The target was the Tn5252 relaxase from Streptococcus.

Target sequence: MVVTKHFATHGKKYRRSLIKYILNPDKTDNLKLVSDFGMSNYLDFPSYEEMVEMYNINFTNNDKLYESRNDRQEKHQQTIHAHHLIQSFSPEDNLTPEEINHIGYETIMELTGGRFRFIVATHTDKNHTHNHILINAIDRN

Starting nanobody, numbered sequentially along the chain: QVQLQESGGGLVQPGGSLRLSCAASGTILSDNIMGWYRQAPGKERELVASIIDGDGTEYAESVEGRFTISRDNVKNTLYLQMNSLKPEDTAMYYCRDEDTDSWGQGTQVTVSS

Co-folded model of the target and the binder:
């Protein structure tokens, strides 16, 4: 059984803190339970901190390119910079954390049609294994 | 089992201040994403503030600059400091553990002259 929650993230600093949070090595089997889509300039064997910064740069560069090409109209509205989803899985589903991560990845790939960058991090530190999914709000094309 | 208990609500005049508390058991608040929500009569429950860590906070536009979310990891307690209160802030306020989808019972805040 899967329960999915959605949050819009408006601050770029908050988005960076969220990337750092979802990648927590103590919760993701030392980063082994992390998958992603649409990133560039991957590092060889990155540390936790390097991985956080790589993802943050990928999301930030897309924001800057979009802003330079498009004028956002609402100076008085908070701009959405990311979507955060939490998928919680019942222990009774008999799924491995790796299978749970893959389900998260395939679900978001299907939902987005490959148009948006995303990260899927699986946390195993609670009674219910769950995916934290962070989707950049700007179309990567 | 995660249990969250809000306190600190009450009646206050416009321009006043209140501090809400959310005491937690069955979870360690510093390990989780936490949020404050509010629901005014006849309206949907809305996110007011979120905290990931000391630098990872986010606020609804309507409360930015007036409200501050924080937590005390020793007391395992989440706070919402509400300053410059307006009648529009009148609502039932709830804390939520976003990782476990756990809610408190709510505490009423009423801003009226």
């Amino acid at each position: 059984m899967v329960v999915t929650k959605h949050f819009a993230t408006h601050g770029k600093k908050y988005r960076r803190s969220l990337i750092k949070y979802i990648l927590n090595p103590d919760k993701t089997d030392n980063l082994k339970l992390v998958s992603d889509f649409g990133m560039s300039n991957y590092l060889d064997f990155p540390s936790y901190e390097e991985m956080v910064e790589m993802y943050n740069i990928n999301f930030t560069n897309n924001d800057k390119l979009y802003e330079s090409r498009n004028d956002r109209q609402e100076k008085h509205q908070q701009t959405i910079h990311a979507h955060h989803l939490i998928q919680s899985f019942s222990p009774e589903d008999n799924l491995t954390p790796e299978e749970i991560n893959h389900i998260g990845y395939e679900t978001i790939m299907e939902l987005t049609g490959g148009r948006f960058r995303f990260i899927v991090a699986t946390h195993t530190d609670k009674n219910h294994t769950h995916n934290h999914i962070l989707i950049n709000a700007i179309d990567r094309n | 089992q995660v249990q969250l208990q809000e306190s600190g609500g009450g009646l206050v005049q416009p321009g006043g201040s209140l501090r809400l508390s959310c005491a937690a058991s069955g979870t360690i608040l510093s390990d989780n994403i936490m949020g404050w929500y509010r629901q005014a009569p006849g309206k949907e429950r809305e996110l007011v503030a979120s905290i990931i860590d000391g630098d990872g906070t986010e606020y609804a536009e309507s409360v930015e600059g007036r409200f501050t979310i924080s937590r005390d990891n020793v007391k395992n307690t989440l706070y919402l400091q509400m300053n410059s209160l307006k009648p529009e802030d009148t609502a039932m306020y709830y804390c939520r553990d976003e990782d476990t989808d756990s809610w408190g019972q709510g505490t009423q805040v009423t801003v009226s002259s």

All structures and binding effects described here were computed rather than measured, and however plausible, they remain predictions.

## Design 1

Glu98Tyr and Asp99Glu were made in the nanobody's CDR3. Glu98 had packed against target Phe7 and made a backbone hydrogen bond to Lys5, while Asp99 bonded to target Tyr21. Predicted binding was improved, and both substitutions were carried forward. Tyr98 kept the Phe7 contact, and Glu99 hydrogen-bonded to target His130 and His132 as well as Tyr21. Glutamate's longer reach may have helped, although neither change was tested alone.

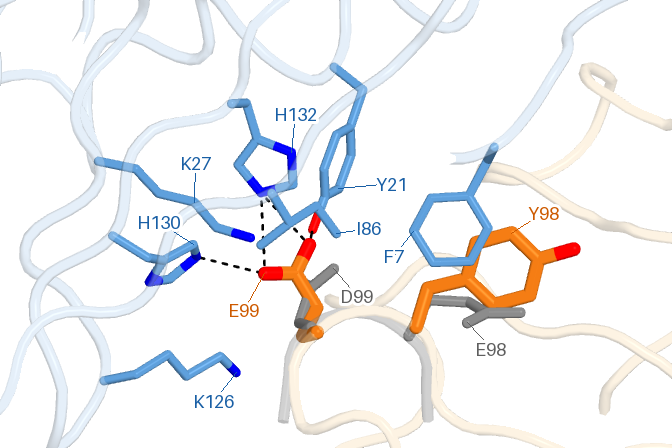
Asp99Glu and Glu98Tyr near target Phe7, Tyr21, His130 and His132, with old side chains gray, new ones orange and target residues blue. Each close-up shows one of several predicted models, with close polar atoms joined by dashes; a bond that most other predictions lack is treated as absent in the text.

## Design 2

Ser50Asp, Gly56Ser and Glu58Ile in CDR2 were combined with Asp101Tyr in CDR3. On the target, Ser50 had hydrogen-bonded to Tyr14, Gly56 had grazed Tyr14 and Ser17, Glu58 had bonded to the His10 and Gly11 backbone, and Asp101 had paired with Lys5. Computed binding fell sharply, with no reliable pose. Isoleucine cannot form glutamate's side-chain hydrogen bonds, nor tyrosine a salt bridge, so either loss may have contributed.

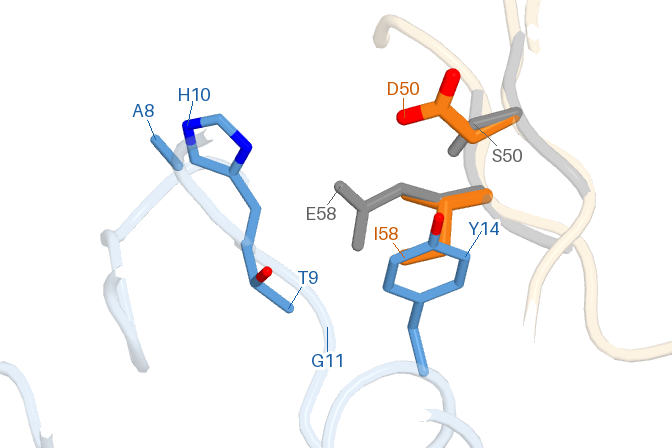
Glu58Ile and Ser50Asp, overlaid on the earlier pose, near target His10, Gly11 and Tyr14.

## Design 3

Asp101Glu lengthened the side chain that formed a salt bridge with target Lys5. It came out ahead in the prediction and was kept. The salt bridge persisted, the binder's Tyr98 gained hydrogen bonds to target Lys5 and Tyr14, and its Asp53 gained one to Ser17, although some contacts elsewhere were lost. The longer acid possibly let CDR3 settle more favorably while holding the lysine.

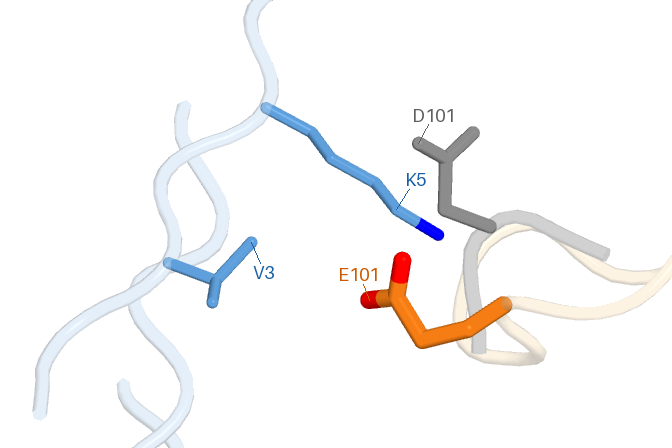
Asp101Glu beside target Val3 and Lys5.

## Design 4

This design combined Asn32Trp in CDR1, Thr57Val in CDR2, and Glu99Ser and Thr100Glu in CDR3. Asn32 had hydrogen-bonded to target Lys126, Thr57 had brushed Tyr14, and the Thr100 backbone had bonded to Lys5. Glu99 had engaged target Tyr21, Lys126, His130 and His132. Predicted binding was greatly reduced. The new residues made only marginal contacts, and dismantling the polar network around Lys126 was a likely cause.

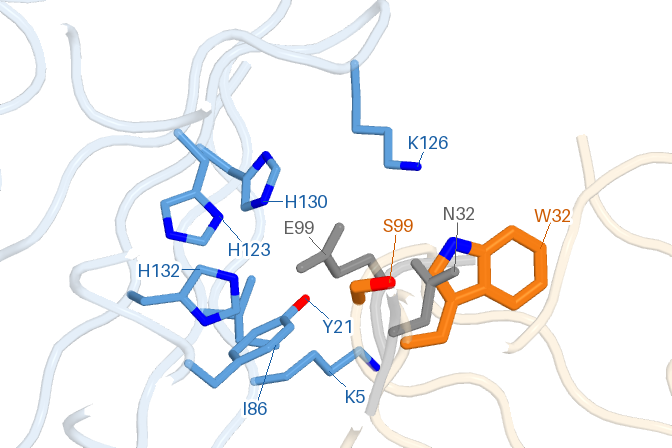
Glu99Ser and Asn32Trp near target Tyr21, Lys126, His130 and His132.

## Design 5

Asp31Phe, Ile52Leu, Thr57Leu and Glu99Asp spanned all three CDRs. The Asp31 backbone had bonded to target Lys27, and Ile52 had packed against Tyr14, Ser17, Leu18 and Tyr21 on a target helix. Thr57 was peripheral, whereas Glu99 held the target's histidine pair and Lys126. The variant came out far behind in the prediction, without a dependable pose. Shortening residue 99 or reshaping residue 52 could have been responsible.

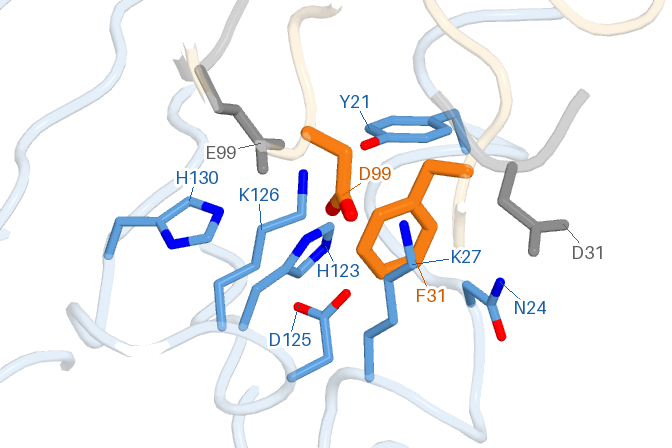
Glu99Asp and Asp31Phe, overlaid on the earlier pose, near target Tyr21, Lys27, Lys126 and His130.

## Design 6

Glu58Gln removed the charge from a CDR2 residue that lay against target Thr9, His10 and Tyr14 and hydrogen-bonded to His10 and Gly11. Computed binding went down. Gln58 retained the His10 backbone bond and Tyr14 packing but lost the rest, suggesting that the amide gripped this loop less well in these surroundings.

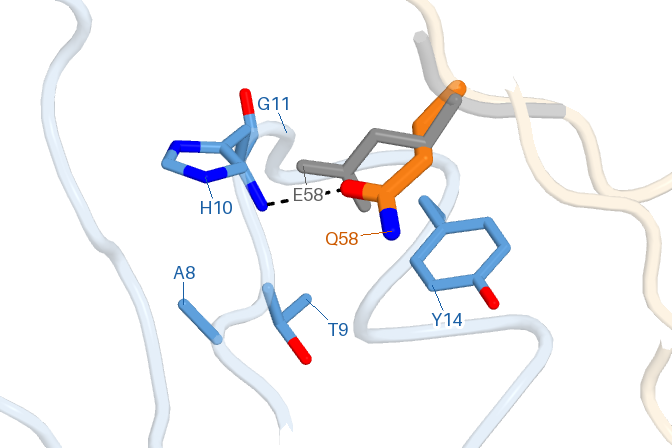
Glu58Gln beside target Thr9, His10, Gly11 and Tyr14.

## Design 7

Asp55Arg and Thr57Tyr altered the edge of CDR2, where Asp55 had lightly touched target Lys13, Tyr14 and Ser17, and Thr57 only Tyr14. A large reduction in predicted binding followed. Arg55 found no stable partner, Tyr57 stayed marginal, and the binder's Asp53 lost its bond to target Ser17. A positive charge may have been unwelcome beside this basic helix.

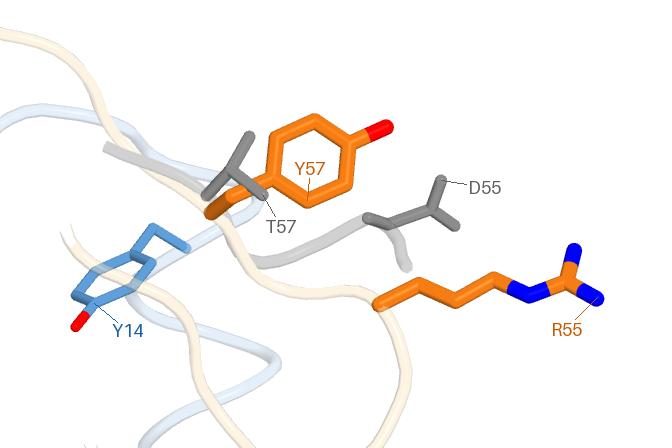
Asp55Arg and Thr57Tyr near target Tyr14.

## Design 8

Ile52Val and Glu58Thr shortened the CDR2 side chains facing the target helix and the His10 loop, respectively. Computed binding dropped steeply. Val52 touched the same helix residues, while Thr58 kept only the His10 backbone bond and Tyr14 packing. Threonine was probably too short to span the loop.

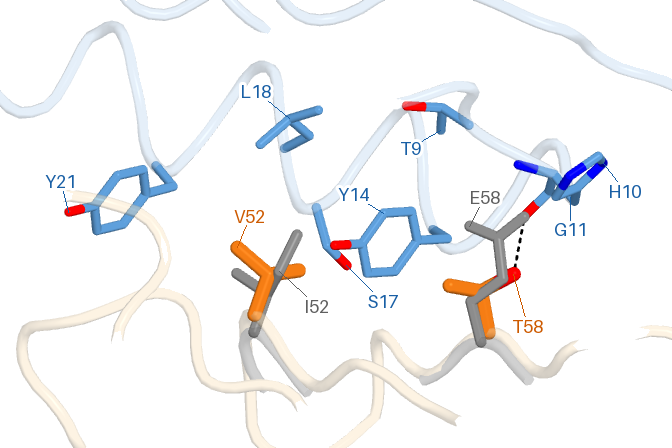
Ile52Val and Glu58Thr near target His10, Gly11, Tyr14, Leu18 and Tyr21.

## Design 9

Ile52Val was made alone, trimming the side chain packed against target Tyr14, Ser17, Leu18 and Tyr21. Predicted binding was reduced, though less than in design 8, implying that Thr58 had added to that loss. Valine kept the same partners, and the binder's Glu58 lost a bond to target His10. Looser packing was a possible explanation.

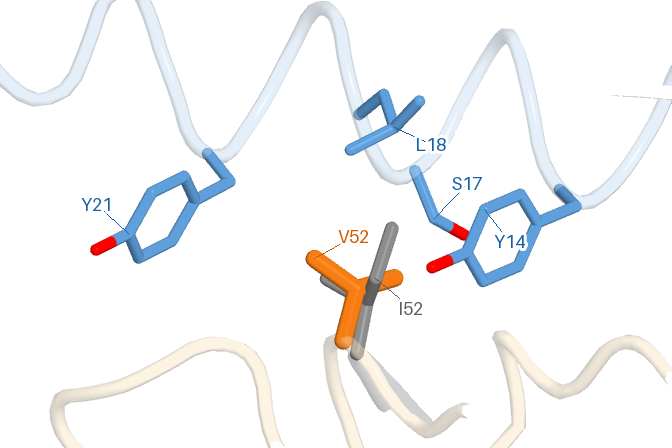
Ile52Val against target Tyr14, Ser17, Leu18 and Tyr21.

## Design 10

Ile33Thr in CDR1 accompanied Ile52Gln, Asp55Gln and Gly56Ala in CDR2. Both isoleucines had packed against target Tyr21, while Asp55 and Gly56 skimmed the same helix. The prediction put this design far behind and left its pose uncertain. Polar side chains probably suited the hydrophobic patch poorly, though the other substitutions could also have mattered.

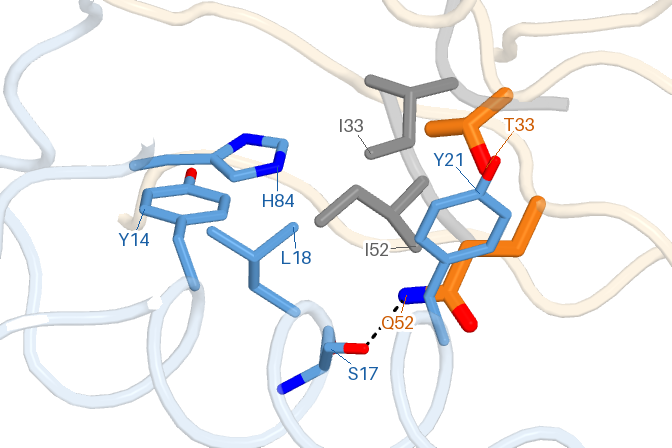
Ile52Gln and Ile33Thr near target Tyr14, Leu18, Tyr21 and His84.

## Design 11

Ile52Met changed the helix-packing residue, and Tyr59Leu replaced a CDR2 residue that grazed target Gln78. Computed binding went down markedly, and no convincing pose emerged. Flexible methionine may have fitted less well than a compact, branched side chain, but its effect was not isolated.

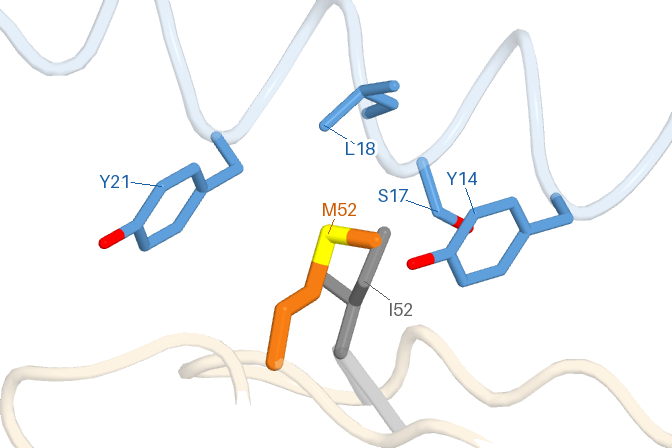
Ile52Met near target Tyr14, Ser17, Leu18 and Tyr21.

## Design 12

Ser50Asp and Asp53Val replaced CDR2 residues that hydrogen-bonded to target Tyr14 and Ser17, respectively. Predicted binding was much reduced, with no reliable placement. Valine could not keep the Ser17 bond, and a charge pressed against Tyr14 may have been costly, as in design 2.

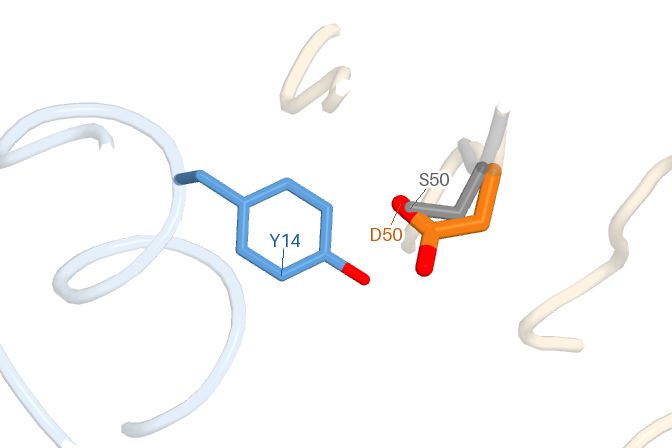
Ser50Asp, overlaid on the earlier pose, beside target Tyr14.

## Design 13

Asp31Thr, Ile52Pro, Glu58Asp and Tyr59Leu were made together. The original residues had contacted target Lys27, the helix, the His10 loop and, faintly, Gln78, in that order. This combination fell well behind in the prediction and gave no trustworthy pose. Proline may have distorted CDR2, and aspartate may have fallen short of the loop.

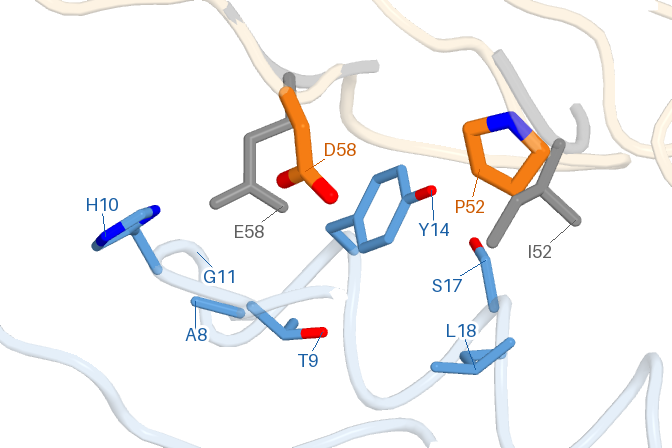
Glu58Asp and Ile52Pro, overlaid on the earlier pose, near target His10, Gly11, Tyr14 and Leu18.

## Design 14

Asp55Val replaced the CDR2 acid that made only glancing contact with target Lys13, Tyr14 and Ser17. Computed binding fell sharply, and the pose became uncertain. Direct contacts did not explain this. Aspartate may have supported the CDR2 turn or complemented the helix's positive charge, consistent with the losses in designs carrying arginine or glutamine here.

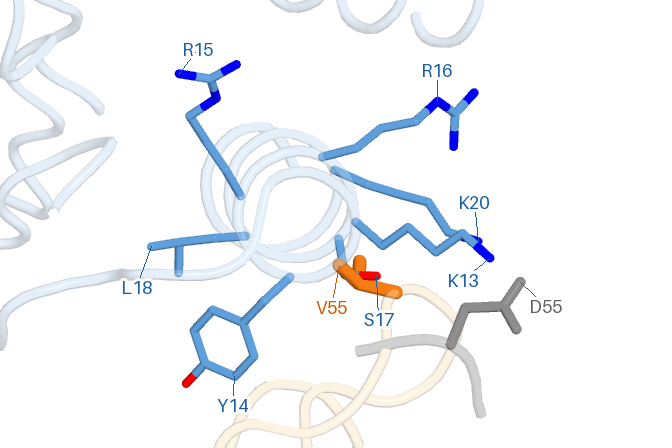
Asp55Val, overlaid on the earlier pose, near target Lys13, Tyr14, Arg16, Ser17 and Lys20.

## Design 15

Ile52Val, Gly54Glu and Glu58Gln in CDR2 were combined with Tyr98Leu in CDR3. Ile52 had packed against the target helix, Gly54 had no steady partner, and Glu58 had held the His10 loop. Tyr98 had touched target Lys5, Phe7, Tyr14, His84 and Ile86. Predicted binding was improved, making this the best design so far, with all four substitutions carried forward.

Val52 kept the helix contacts, Gln58 bonded to the backbone of target Ala8 and His10, and Leu98 retained Lys5 and Phe7. The binder's Gly56 gained a backbone bond to target Ser17. Glu54 made no lasting contact but may have added favorable negative charge. Since Ile52Val and Glu58Gln had each lowered computed binding alone, their effects apparently depended on the accompanying changes.

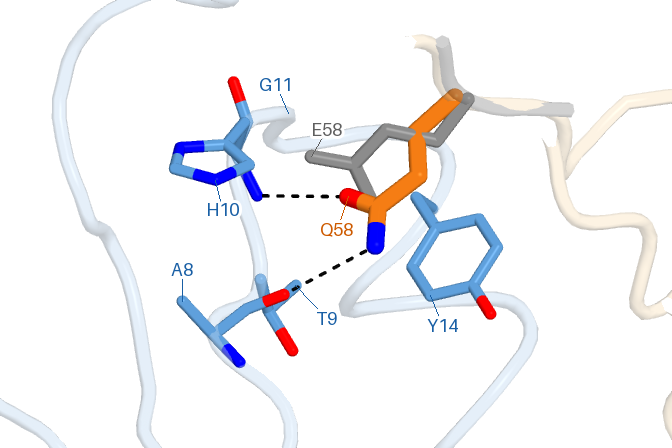
Glu58Gln beside target Ala8, Thr9, His10, Gly11 and Tyr14.

## Design 16

Ile33Trp enlarged the CDR1 residue resting on target Tyr21. It came out behind in the prediction. Trp33 additionally reached target Phe7, His84 and Ile86 and hydrogen-bonded to Tyr14, but the binder's Leu98 lost its packing against Phe7. The bulky ring may have crowded its neighbor, offsetting the added contacts.

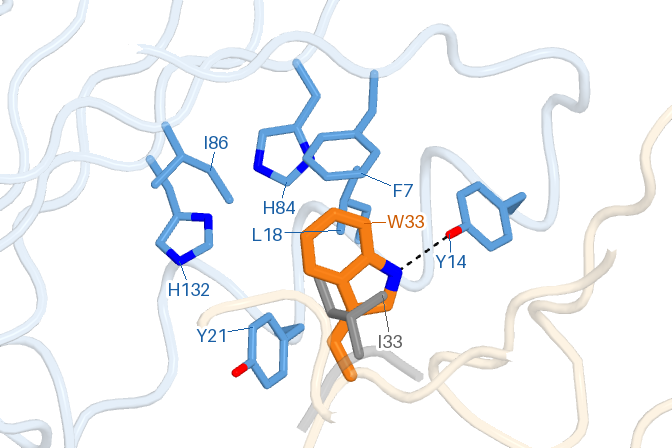
Ile33Trp among target Phe7, Tyr14, Tyr21, His84 and Ile86.

## Design 17

Ile51Phe, Val52Glu, Asp53Ser and Thr57Met all lay in CDR2. Ile51 and Thr57 had brushed target Tyr14, Val52 had packed against the helix, and Asp53 had bonded to Ser17 and formed a salt bridge with Lys20. Predicted binding was greatly reduced, and no pose was well supported. Burying a charge against target Leu18 and losing the salt bridge were both plausible causes.

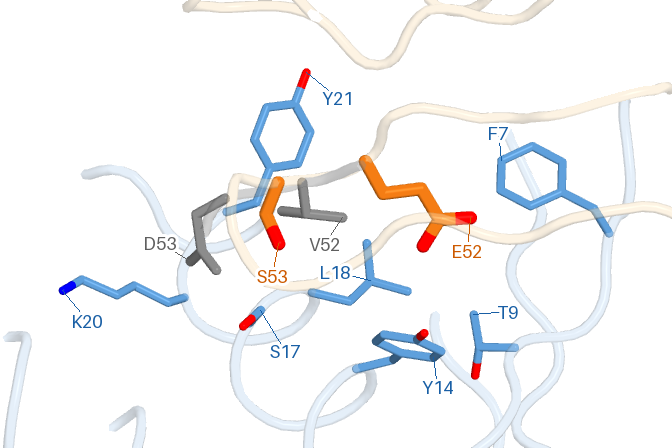
Val52Glu and Asp53Ser near target Tyr14, Ser17, Leu18, Lys20 and Tyr21.

## Design 18

Gln58Lys and Leu98Met replaced the residues that bonded to the backbone of target Ala8 and His10 and packed against Phe7, respectively. Computed binding went down steeply. Met98 preserved leucine's contacts, while Lys58 kept the Ala8 bond but lost the one to His10. Lysine's side chain can donate but not accept hydrogen bonds, which may have suited this loop poorly.

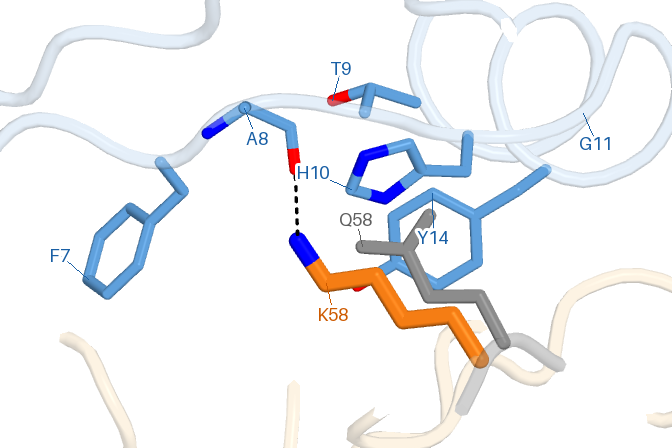
Gln58Lys near target Phe7, Ala8, His10 and Tyr14.

## Overall result

Design 15 was the best overall, with a confidently modelled interface and predicted binding far above that of the starting nanobody. It carried Ile52Val, Gly54Glu, Glu58Gln, Glu98Leu, Asp99Glu and Asp101Glu.

Final sequence: QVQLQESGGGLVQPGGSLRLSCAASGTILSDNIMGWYRQAPGKERELVASIVDEDGTQYAESVEGRFTISRDNVKNTLYLQMNSLKPEDTAMYYCRDLETESWGQGTQVTVSS

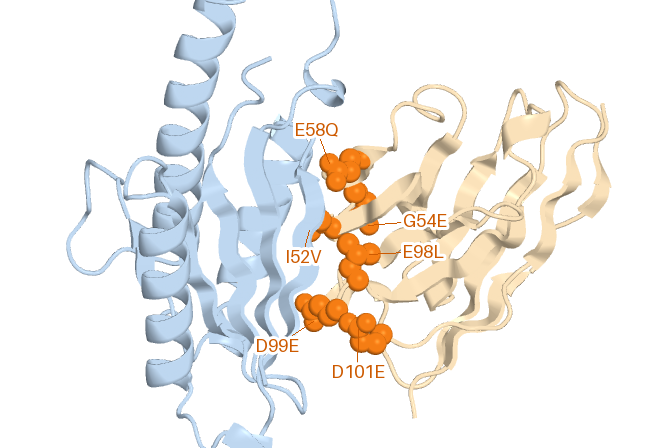
The final complex, with the target pale blue, the binder pale orange and side chains differing from the start as orange spheres.

## What the predictions favor

The predictions favored compact, branched hydrophobic residues against the target helix: isoleucine at binder position 33, and isoleucine or valine at 52, depending on context. Around them, binder Ser50 bonded to target Tyr14, Asp53 held Ser17 and Lys20, and Asp55 mattered despite little direct contact. Position 58 suited glutamate or, in the final combination, glutamine, both long enough to hydrogen-bond along the target's loop backbone.

In CDR3, the favored pattern was leucine or tyrosine at 98 against target Phe7, glutamate at 99 reaching Tyr21, Lys126, His130 and His132, and glutamate at 101 pairing with Lys5.

The predictions argued against tryptophan at 33 and valine at 55. With less certainty, because the substitutions came in groups, they also disfavored aspartate at 50, polar or charged residues at 52, loss of the acid at 53, shorter side chains at 58 or 99, and added positive charge in CDR2.